Scientist: What is the target, and where does the binder sit?

Colleague: It is a sigma-70 family RNA polymerase sigma factor from Chloroflexota, possibly just one domain. The site is mostly helical, with hydrophobic patches among charged side chains. All structures and binding effects here are model predictions, not experimental findings.

Scientist: The target sequence is: MHLLPPGPGPAGVHEHEAISLHLIRTCCLMPDSSRREVTLVERAVAGDADAFGELYLLHLDAIYRYVYFRVGDANDAEDLTEQVFLKAWEALPGYKRRGNPFASWLYRIAHNVVVDHRRRQKPVAMPSLEAVDRESRQPTPLERVIEAEEAAALTTAIAQLPQEQQQVIVLRFIEGLKHAEVAHIMNKSEGACRMIQHRALTALNQLLSGA

The starting design, a 94-residue minibinder, is: KKMTIKEFFRILSSYRGGSSSSRRERREERREELKARERRVLEFLRLWLQNPGGNMSPEEEEELMEVVRRKGYEFYKRFRREREEREREEREER

Predicted starting complex, target first:
């Protein structure tokens, strides 16, 4: 009777809904890339170095961005990023997904690497941000020689924030993660992360205004 | 199971390799990506300051983040054009 093989269509409701599903499938969801990562993680946990090499490629840029904006120096960021992946490889046999993205686990390792790095550098910069955290009574126009200096100013300003504020800014705005993901990485409620974010944005505005 | 440090760096080298010109291109791409991400923070901060900070609902904030992410390059180009125009006007007034 039906000699035509139907396309890989869903349950026979068509015209309008088929167009919508097609757009979603082609534009928004890539299920095989998520399954590929899960498979790569399972293989790497079992000791497959090539699978770990693929995970490294998938996450290298994200981890480098995170570290760079936390430490502010490109050479340190390269060295610390390699340390993150070395520690990840060493810890991988004990990795358990527990319903969270692999990247969340990497960001936790990256945080620890950054914190350890600063401890070894002997933090000379005391939290001077307490003085910046006061309300400004004077208008501070954001007028600077800009463009090329903006980039250096932002990383410098982020590095002056307390550790938790740095994490929220970098994970939220540099990495583009949602509050739920950030809260999971930081082991905090979403409400706490939003409060930290508010303080961080306020402090950044003061620091970038040249006060 | 236990990988030596030497073996680990061999694996990383195979994924980072290439000629010096290819490495220079990758560094330039990385630098441009970092700049794009920095502009995203600055644009979000600029828009956030226009709303009193505590009034934005979580849904409104996520919508703003998505707008900034999707349109960040367009916002950045427009932002730069407006600054260049202001700087030109200031030079002409001197």
């Amino acid at each position: 009777m039906h000699l035509l093989p139907p396309g890989p269509g869903p349950a026979g409701v068509h015209e309008h809904e088929a167009i919508s599903l097609h757009l979603i499938r082609t534009c928004c969801l890539m299920p095989d890339s998520s399954r590929r990562e899960v498979t790569l993680v399972e293989r790497a946990v079992a000791g497959d170095a090539d699978a770990f090499g693929e995970l490294y490629l998938l996450h290298l840029d994200a981890i480098y961005r995170y570290v760079y904006f936390r430490v502010g120096d490109a050479n340190d960021a390269e060295d610390l990023t390699e340390q993150v992946f070395l520690k990840a490889w060493e810890a991988l046999p004990g990795y358990k997904r527990r319903g969270n993205p692999f990247a969340s686990w990497l960001y936790r390792i990256a945080h620890n690497v950054v914190v350890d790095h600063r401890r070894r550098q002997k933090p000379v910069a005391m939290p001077s941000l307490e003085a910046v955290d006061r309300e400004s009574r004077q208008p501070t126009p954001l007028e600077r020689v800009i463009e090329a200096e903006e980039a250096a100013a932002l990383t410098t300003a982020i590095a002056q924030l307390p550790q938790e504020q740095q994490q929220v800014i970098v994970l939220r705005f540099i990495e583009g993660l949602k509050h739920a993901e950030v809260a999971h990485i930081m082991n905090k409620s979403e409400g706490a992360c939003r409060m930290i974010q508010h303080r961080a944005l306020t402090a950044l505005n003061q620091l970038l205004s040249g006060a | 199971k236990k990988m030596t440090i030497k073996e680990f760096f061999r694996i990383l080298s195979s994924y980072r390799g290439g000629s010096s010109s290819s490495r220079r291109e990758r560094r330039e791409e990385r630098r441009e990506e970092l700049k794009a991400r920095e502009r995203r923070v600055l644009e979000f901060l600029r828009l956030w300051l226009q709303n009193p900070g505590g009034n934005m609902s979580p849904e409104e904030e996520e919508e703003l983040m998505e707008v900034v992410r999707r349109k960040g390059y367009e916002f950045y180009k427009r932002f730069r054009r407006e600054r260049e125009e202001r700087e030109r006007e200031e030079r002409e007034e001197r």

What happens with E33Y and L34P, in the binder's second helix?

Colleague: Glu33 forms a salt bridge with target Arg65, and Leu34 rests on target Arg65 and Tyr68. This candidate is computed to be strongly unfavorable, with no reliable pose. Removing the charge and straining the helix with proline may both contribute.

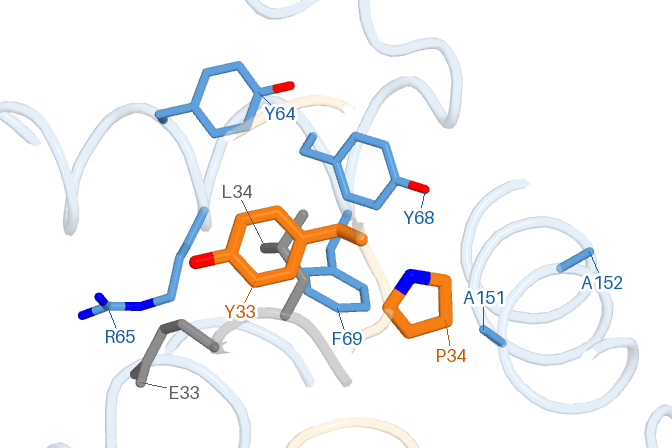
E33Y and L34P laid onto the earlier pose near target Arg65 and Tyr68, with old side chains gray, new ones orange and target residues blue. Only one of the repeated predictions is pictured each time, with dashes for its possible hydrogen bonds; the discussion ignores those that don't recur across predictions.

Scientist: What about R30Y with F79L?

Colleague: Arg30, in the second helix, lies against target Tyr64; Phe79, in the third, has no steady contact. The pair is computed to be highly unfavorable. No dependable pose emerges, so contacts cannot explain it.

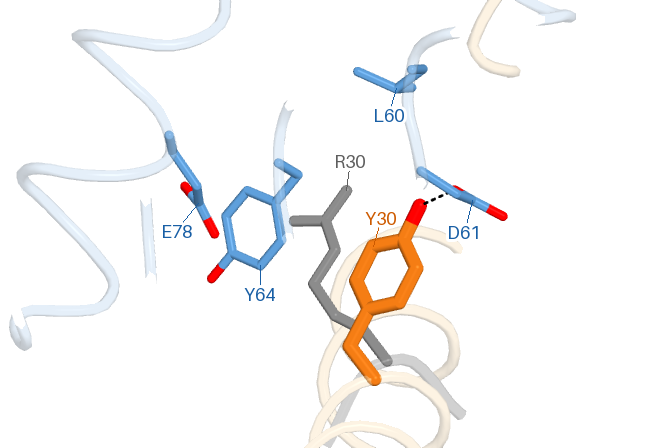
R30Y beside target Asp61, Tyr64 and Glu78.

Scientist: And L12R with F44M?

Colleague: Leu12, in the first helix, touches target Tyr56, and Phe44, in the second, meets target Phe173. Together they are computed to be unfavorable. Arg12 adds a salt bridge to target Glu82 and Met44 still reaches Phe173, but the pose shifts and binder Arg16, Arg37 and Leu42 lose packing. Those losses may outweigh the bridge.

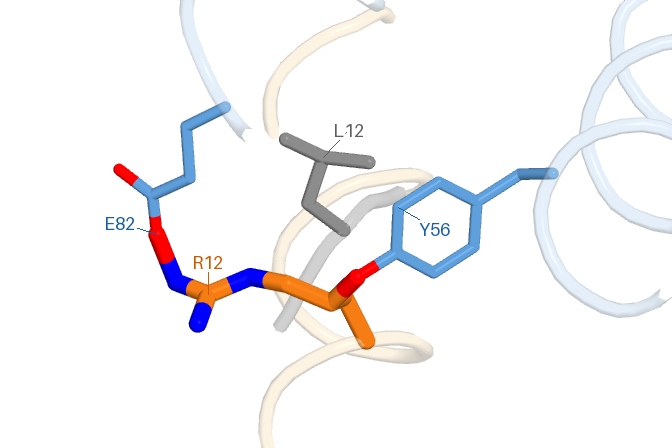
L12R with target Tyr56 and Glu82.

Scientist: How do E28L and L49N fare?

Colleague: Both lie in the second helix, where Glu28 has no regular partner and Leu49 leans on target Asn205. The result is computed to be favorable and becomes the running best. Asn49 hydrogen-bonds to Asn205, plausibly a better match for an amide, while Leu28 stays clear of the target. Binder Arg40 also gains hydrogen bonds to the backbone of target Phe173 and Ile174.

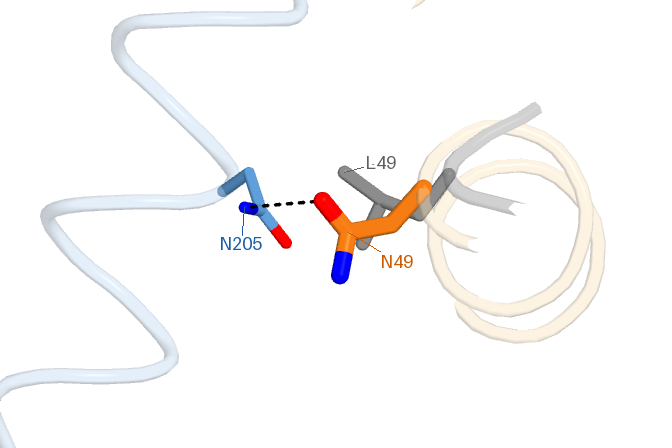
L49N beside target Asn205.

Scientist: Suppose we add I5L and E25Y?

Colleague: Ile5, in the first helix, touches target Leu86; Glu25, in the second, has no lasting contact. These are computed to be neutral and are not kept. Leu5 offers similar hydrophobic packing, and Tyr25 finds no partner.

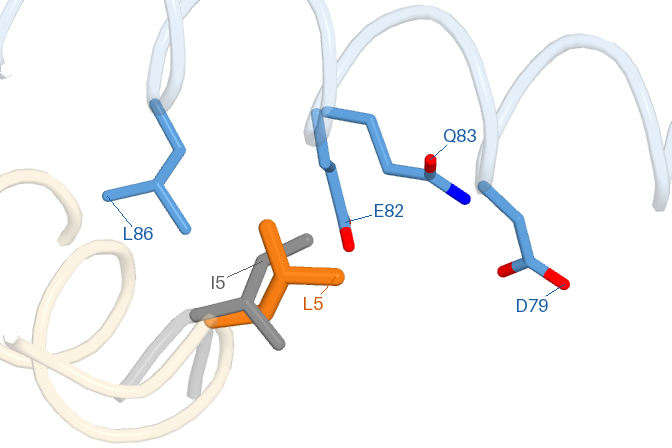
I5L near target Glu82, Gln83 and Leu86.

Scientist: What of L34E, E38D and R40Q?

Colleague: Leu34 covers target Arg65, Tyr68 and Phe69, Glu38 lies on target Phe69 and Leu154, and Arg40 makes those backbone bonds. The trio is computed to be severely unfavorable, with no trustworthy pose. A charge against aromatic rings and shorter side chains at 38 and 40 could each cost something.

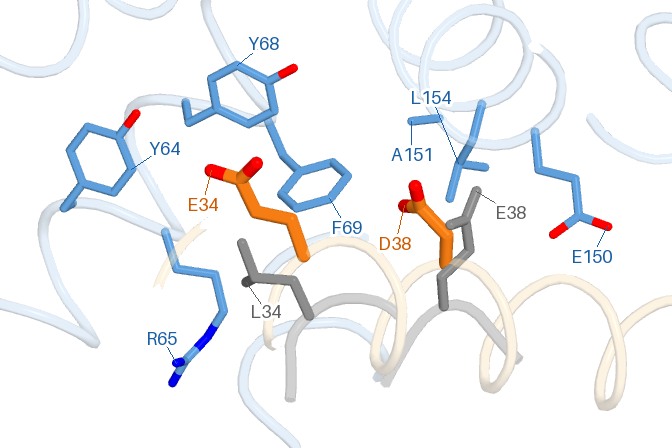
E38D and L34E among target Arg65, Tyr68, Phe69 and Leu154.

Scientist: And F9L, S13A and F79L?

Colleague: Phe9, in the first helix, rests on target Glu82, while nearby Ser13 and the third helix's Phe79 lack steady contacts. This set is computed to be favorable, so the running best takes all three. None of the new residues consistently touches the target, and binder Tyr15 loses a hydrogen bond to target Asp50, leaving the gain unexplained. Since F79L is tolerated here, R30Y is the likelier cause of that earlier lost pose.

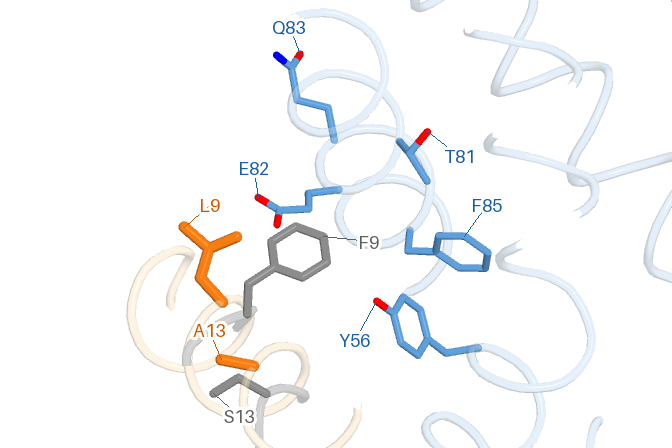
F9L and S13A near target Tyr56, Glu82 and Phe85.

Scientist: What do I5F, I11L and E61D do?

Colleague: Ile5 now only grazes target Leu86, and Ile11 has no regular contact. Glu61, in the third helix, pairs with target Arg172 and hydrogen-bonds to target Gln197. The candidate is computed to be neutral and is set aside. The pose shifts, Phe5 meets Leu86 and Leu11 stays free. Asp61 keeps both partners, suggesting that either acid serves.

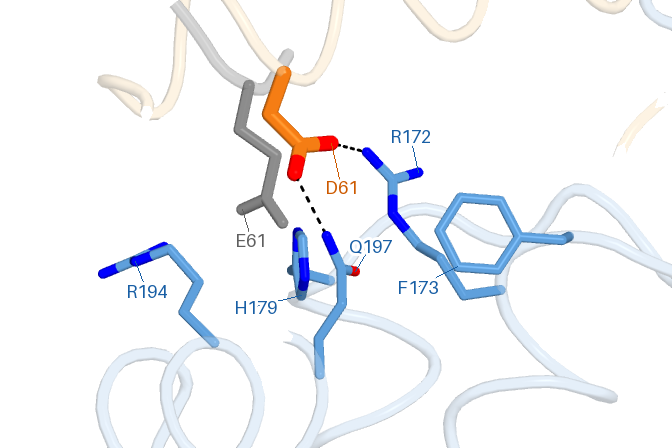
E61D with target Arg172, Arg194 and Gln197.

Scientist: How about L9R with E38D?

Colleague: Leu9 has no steady partner, and Glu38 sits against target Phe69 and Leu154. The combination is computed to be strongly unfavorable. Yet Arg9 forms salt bridges with target Asp79 and Glu82, and Asp38 keeps its neighbors in a shifted pose. The contacts don't explain the drop, though the shorter aspartate may hold its charge awkwardly close to hydrophobic groups.

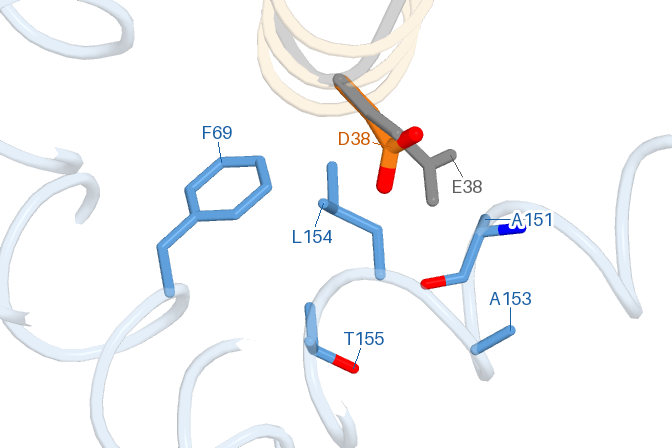
E38D beside target Phe69 and Leu154.

Scientist: And R16F with E33Y?

Colleague: Arg16, in the first helix, currently lacks a stable contact, while Glu33 pairs with target Arg65. These replacements are computed to be unfavorable. The pose moves, Phe16 reaches target Leu60 and Glu78, and Tyr33 merely lies against Arg65. The added packing probably cannot repay the lost salt bridge.

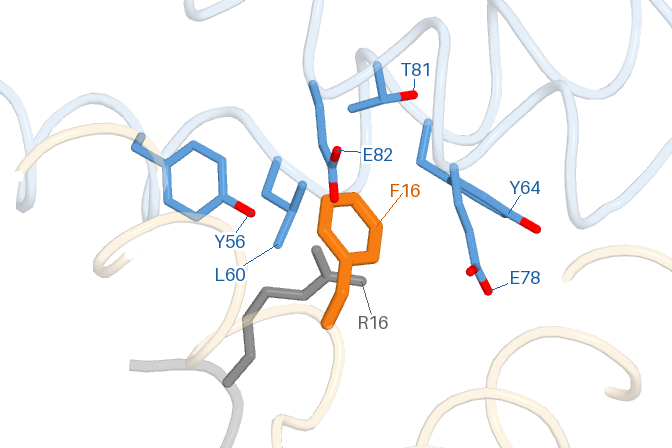
R16F near target Leu60 and Glu78, with the old binder laid onto the new pose.

Scientist: What comes of R26F, R30Q and R40K?

Colleague: In the second helix, Arg26 has no regular partner, Arg30 touches target Tyr64 and pairs with target Glu78, and Arg40 bonds to the target backbone. The outcome is computed to be unfavorable. In a shifted pose, Phe26 finds target Leu60, and Gln30 keeps Tyr64 but trades its salt bridge for a hydrogen bond to target Asp61. Lys40 only brushes Phe173 and Ile174, perhaps because it lacks arginine's broad array of hydrogen-bond donors.

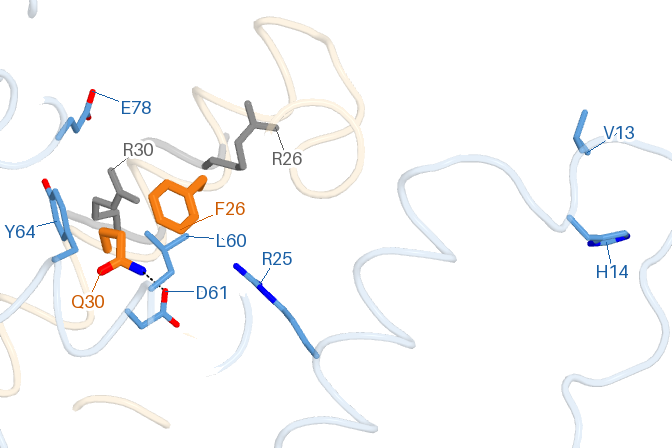
R30Q and R26F near target Leu60, Asp61, Tyr64 and Glu78.

Scientist: Take R37K, V41I and E62H.

Colleague: Arg37 lies on target Arg65, Phe69 and Ile174, bonding to the Ile174 backbone. Val41 nestles among target Leu154, Phe173 and Ile174, and Glu62, in the third helix, pairs with target Arg172. This group is computed to be very unfavorable. The pose shifts; Lys37 loses Phe69 and Ile41 keeps its neighbors, but His62 and binder Met65 both let go of Arg172. That weakened hold is a plausible cause, though not isolated.

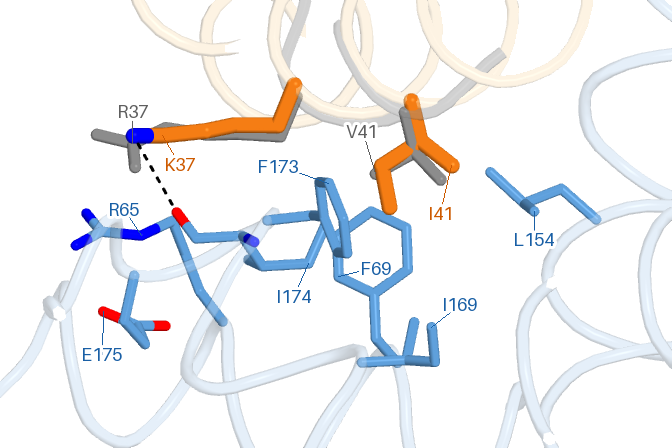
R37K and V41I among target Arg65, Phe69, Leu154, Phe173 and Ile174.

Scientist: What about Y15K, L34P and E38A?

Colleague: Tyr15, in the first helix, has no steady contact here. Leu34 spans target Tyr64, Arg65, Tyr68 and Phe69, and Glu38 meets target Phe69 and Leu154. Jointly they are computed to be unfavorable. Lys15 finds no partner, Pro34 loses Tyr68, and Ala38 adds target Ala151 as the pose shifts. Proline does not always abolish the pose, then, but it probably covers the aromatic patch less well.

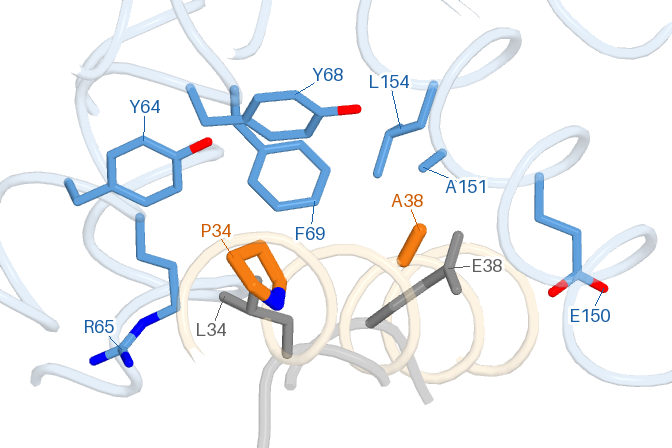
L34P and E38A near target Tyr68, Phe69, Ala151 and Leu154.

Scientist: And L12R with K35F and R86E?

Colleague: Leu12 rests on target Tyr56; Lys35, in the second helix, and Arg86, in the third, have no lasting partners. The candidate is computed to be favorable and takes over as the running best. Arg12 pairs with target Glu82, Phe35 covers target Glu147, Ala148 and Ala151, and Glu86 pairs with target Arg144. As the pose shifts, binder Glu38 hydrogen-bonds to target Thr155 and binder Arg39 pairs with target Glu150. L12R earlier accompanied a decline, so the new grip around target residues 144 to 155 may matter more.

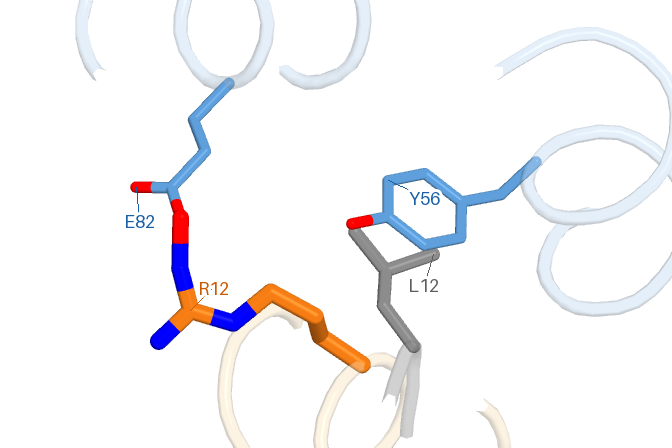
L12R alongside target Tyr56 and Glu82.

Scientist: How do E38A and E87L compare?

Colleague: Glu38 now touches target Phe69, Ala151 and Leu154 and bonds to Thr155, while Glu87, in the third helix, has no regular contact. This pair is computed to be unfavorable. The pose shifts and Leu87 gains nothing. Ala38 loses Leu154 and Thr155, presumably for want of length and a polar tip.

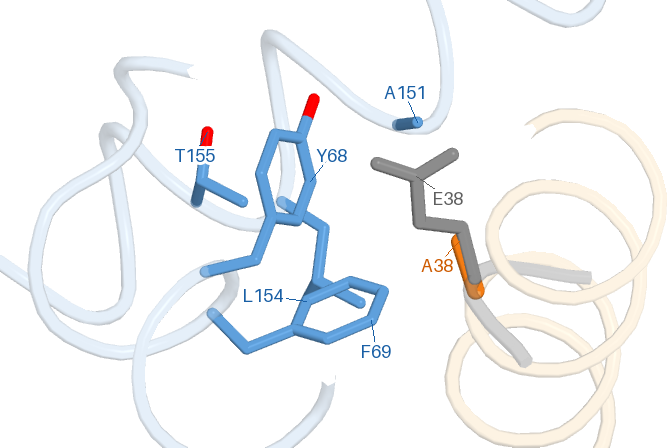
E38A among target Phe69, Ala151, Leu154 and Thr155.

Scientist: What about R39Q and P58D?

Colleague: Arg39 pairs with target Glu150, and Pro58, in the third helix, lies against target Arg194. The effect is computed to be neutral, so the running best stands. Gln39 gives up its salt bridge while Asp58 forms one with Arg194, and the two may cancel.

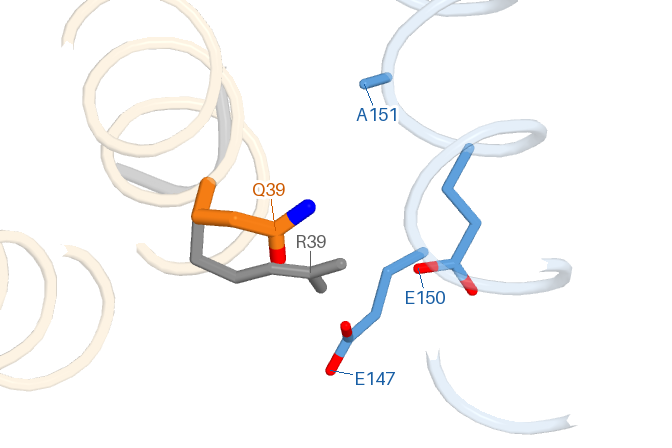
R39Q near target Glu147, Glu150 and Ala151.

Scientist: And E25Y with E38A?

Colleague: Glu25 has no steady partner, while Glu38 has the same packing and Thr155 bond. The two are computed to be unfavorable. Tyr25 stays clear, the pose shifts, and Ala38 again loses target Leu154 and Thr155. Because E25Y appeared in a neutral candidate, E38A is the likelier cause.

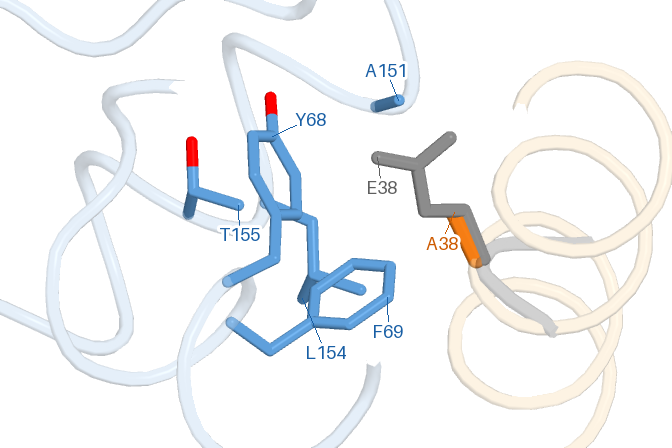
E38A beside target Phe69, Leu154 and Thr155.

Scientist: Which design is best overall?

Colleague: The one carrying F9L, L12R, S13A, E28L, K35F, L49N, F79L and R86E. Relative to the start it is computed to be strongly favorable, with a confidently predicted interface.

Its sequence is: KKMTIKEFLRIRASYRGGSSSSRRERRLERREELFARERRVLEFLRLWNQNPGGNMSPEEEEELMEVVRRKGYEFYKRLRREREEEEREEREER

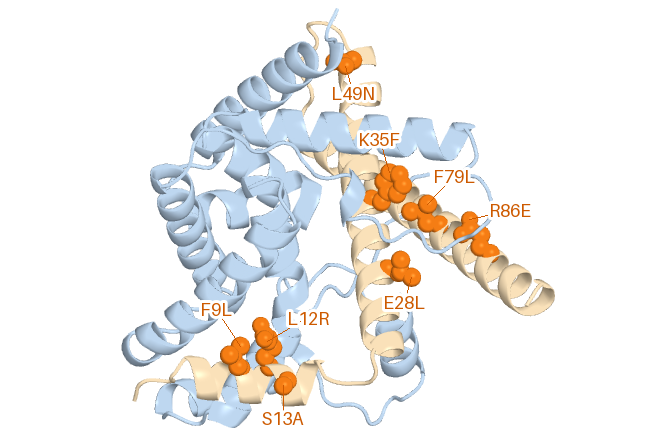
The final complex, with the target pale blue, the binder pale orange and side chains that differ from the start as orange spheres.

Scientist: So what does this target want from a binder?

Colleague: The predictions favor a second helix with hydrophobic side chains at 34, 35, 41, 44, 45 and 48, covering the target from Tyr68 and Phe69 through Ala151 and Leu154 to Phe173 and Leu201. They favor glutamate at binder position 38, long enough to pack and reach target Thr155, arginines at 37 and 40 for the target backbone near Ile174, and asparagine at 49 for target Asn205. In the first helix, binder Phe8 covers target Phe85 and Leu86.

Around that, they favor complementary charges: binder Arg30 for target Asp61 or Glu78, binder Glu33 for target Arg65, binder acids at 61 and 62 for target Arg172, and binder Glu86 for target Arg144.

They argue against shortening binder residue 38, placing proline or an acid at 34, and removing the charges at 30, 33 or 62, although replacements always came in groups, so individual effects remain inferences. An extra salt bridge is no guarantee of better predicted binding when the pose moves with it.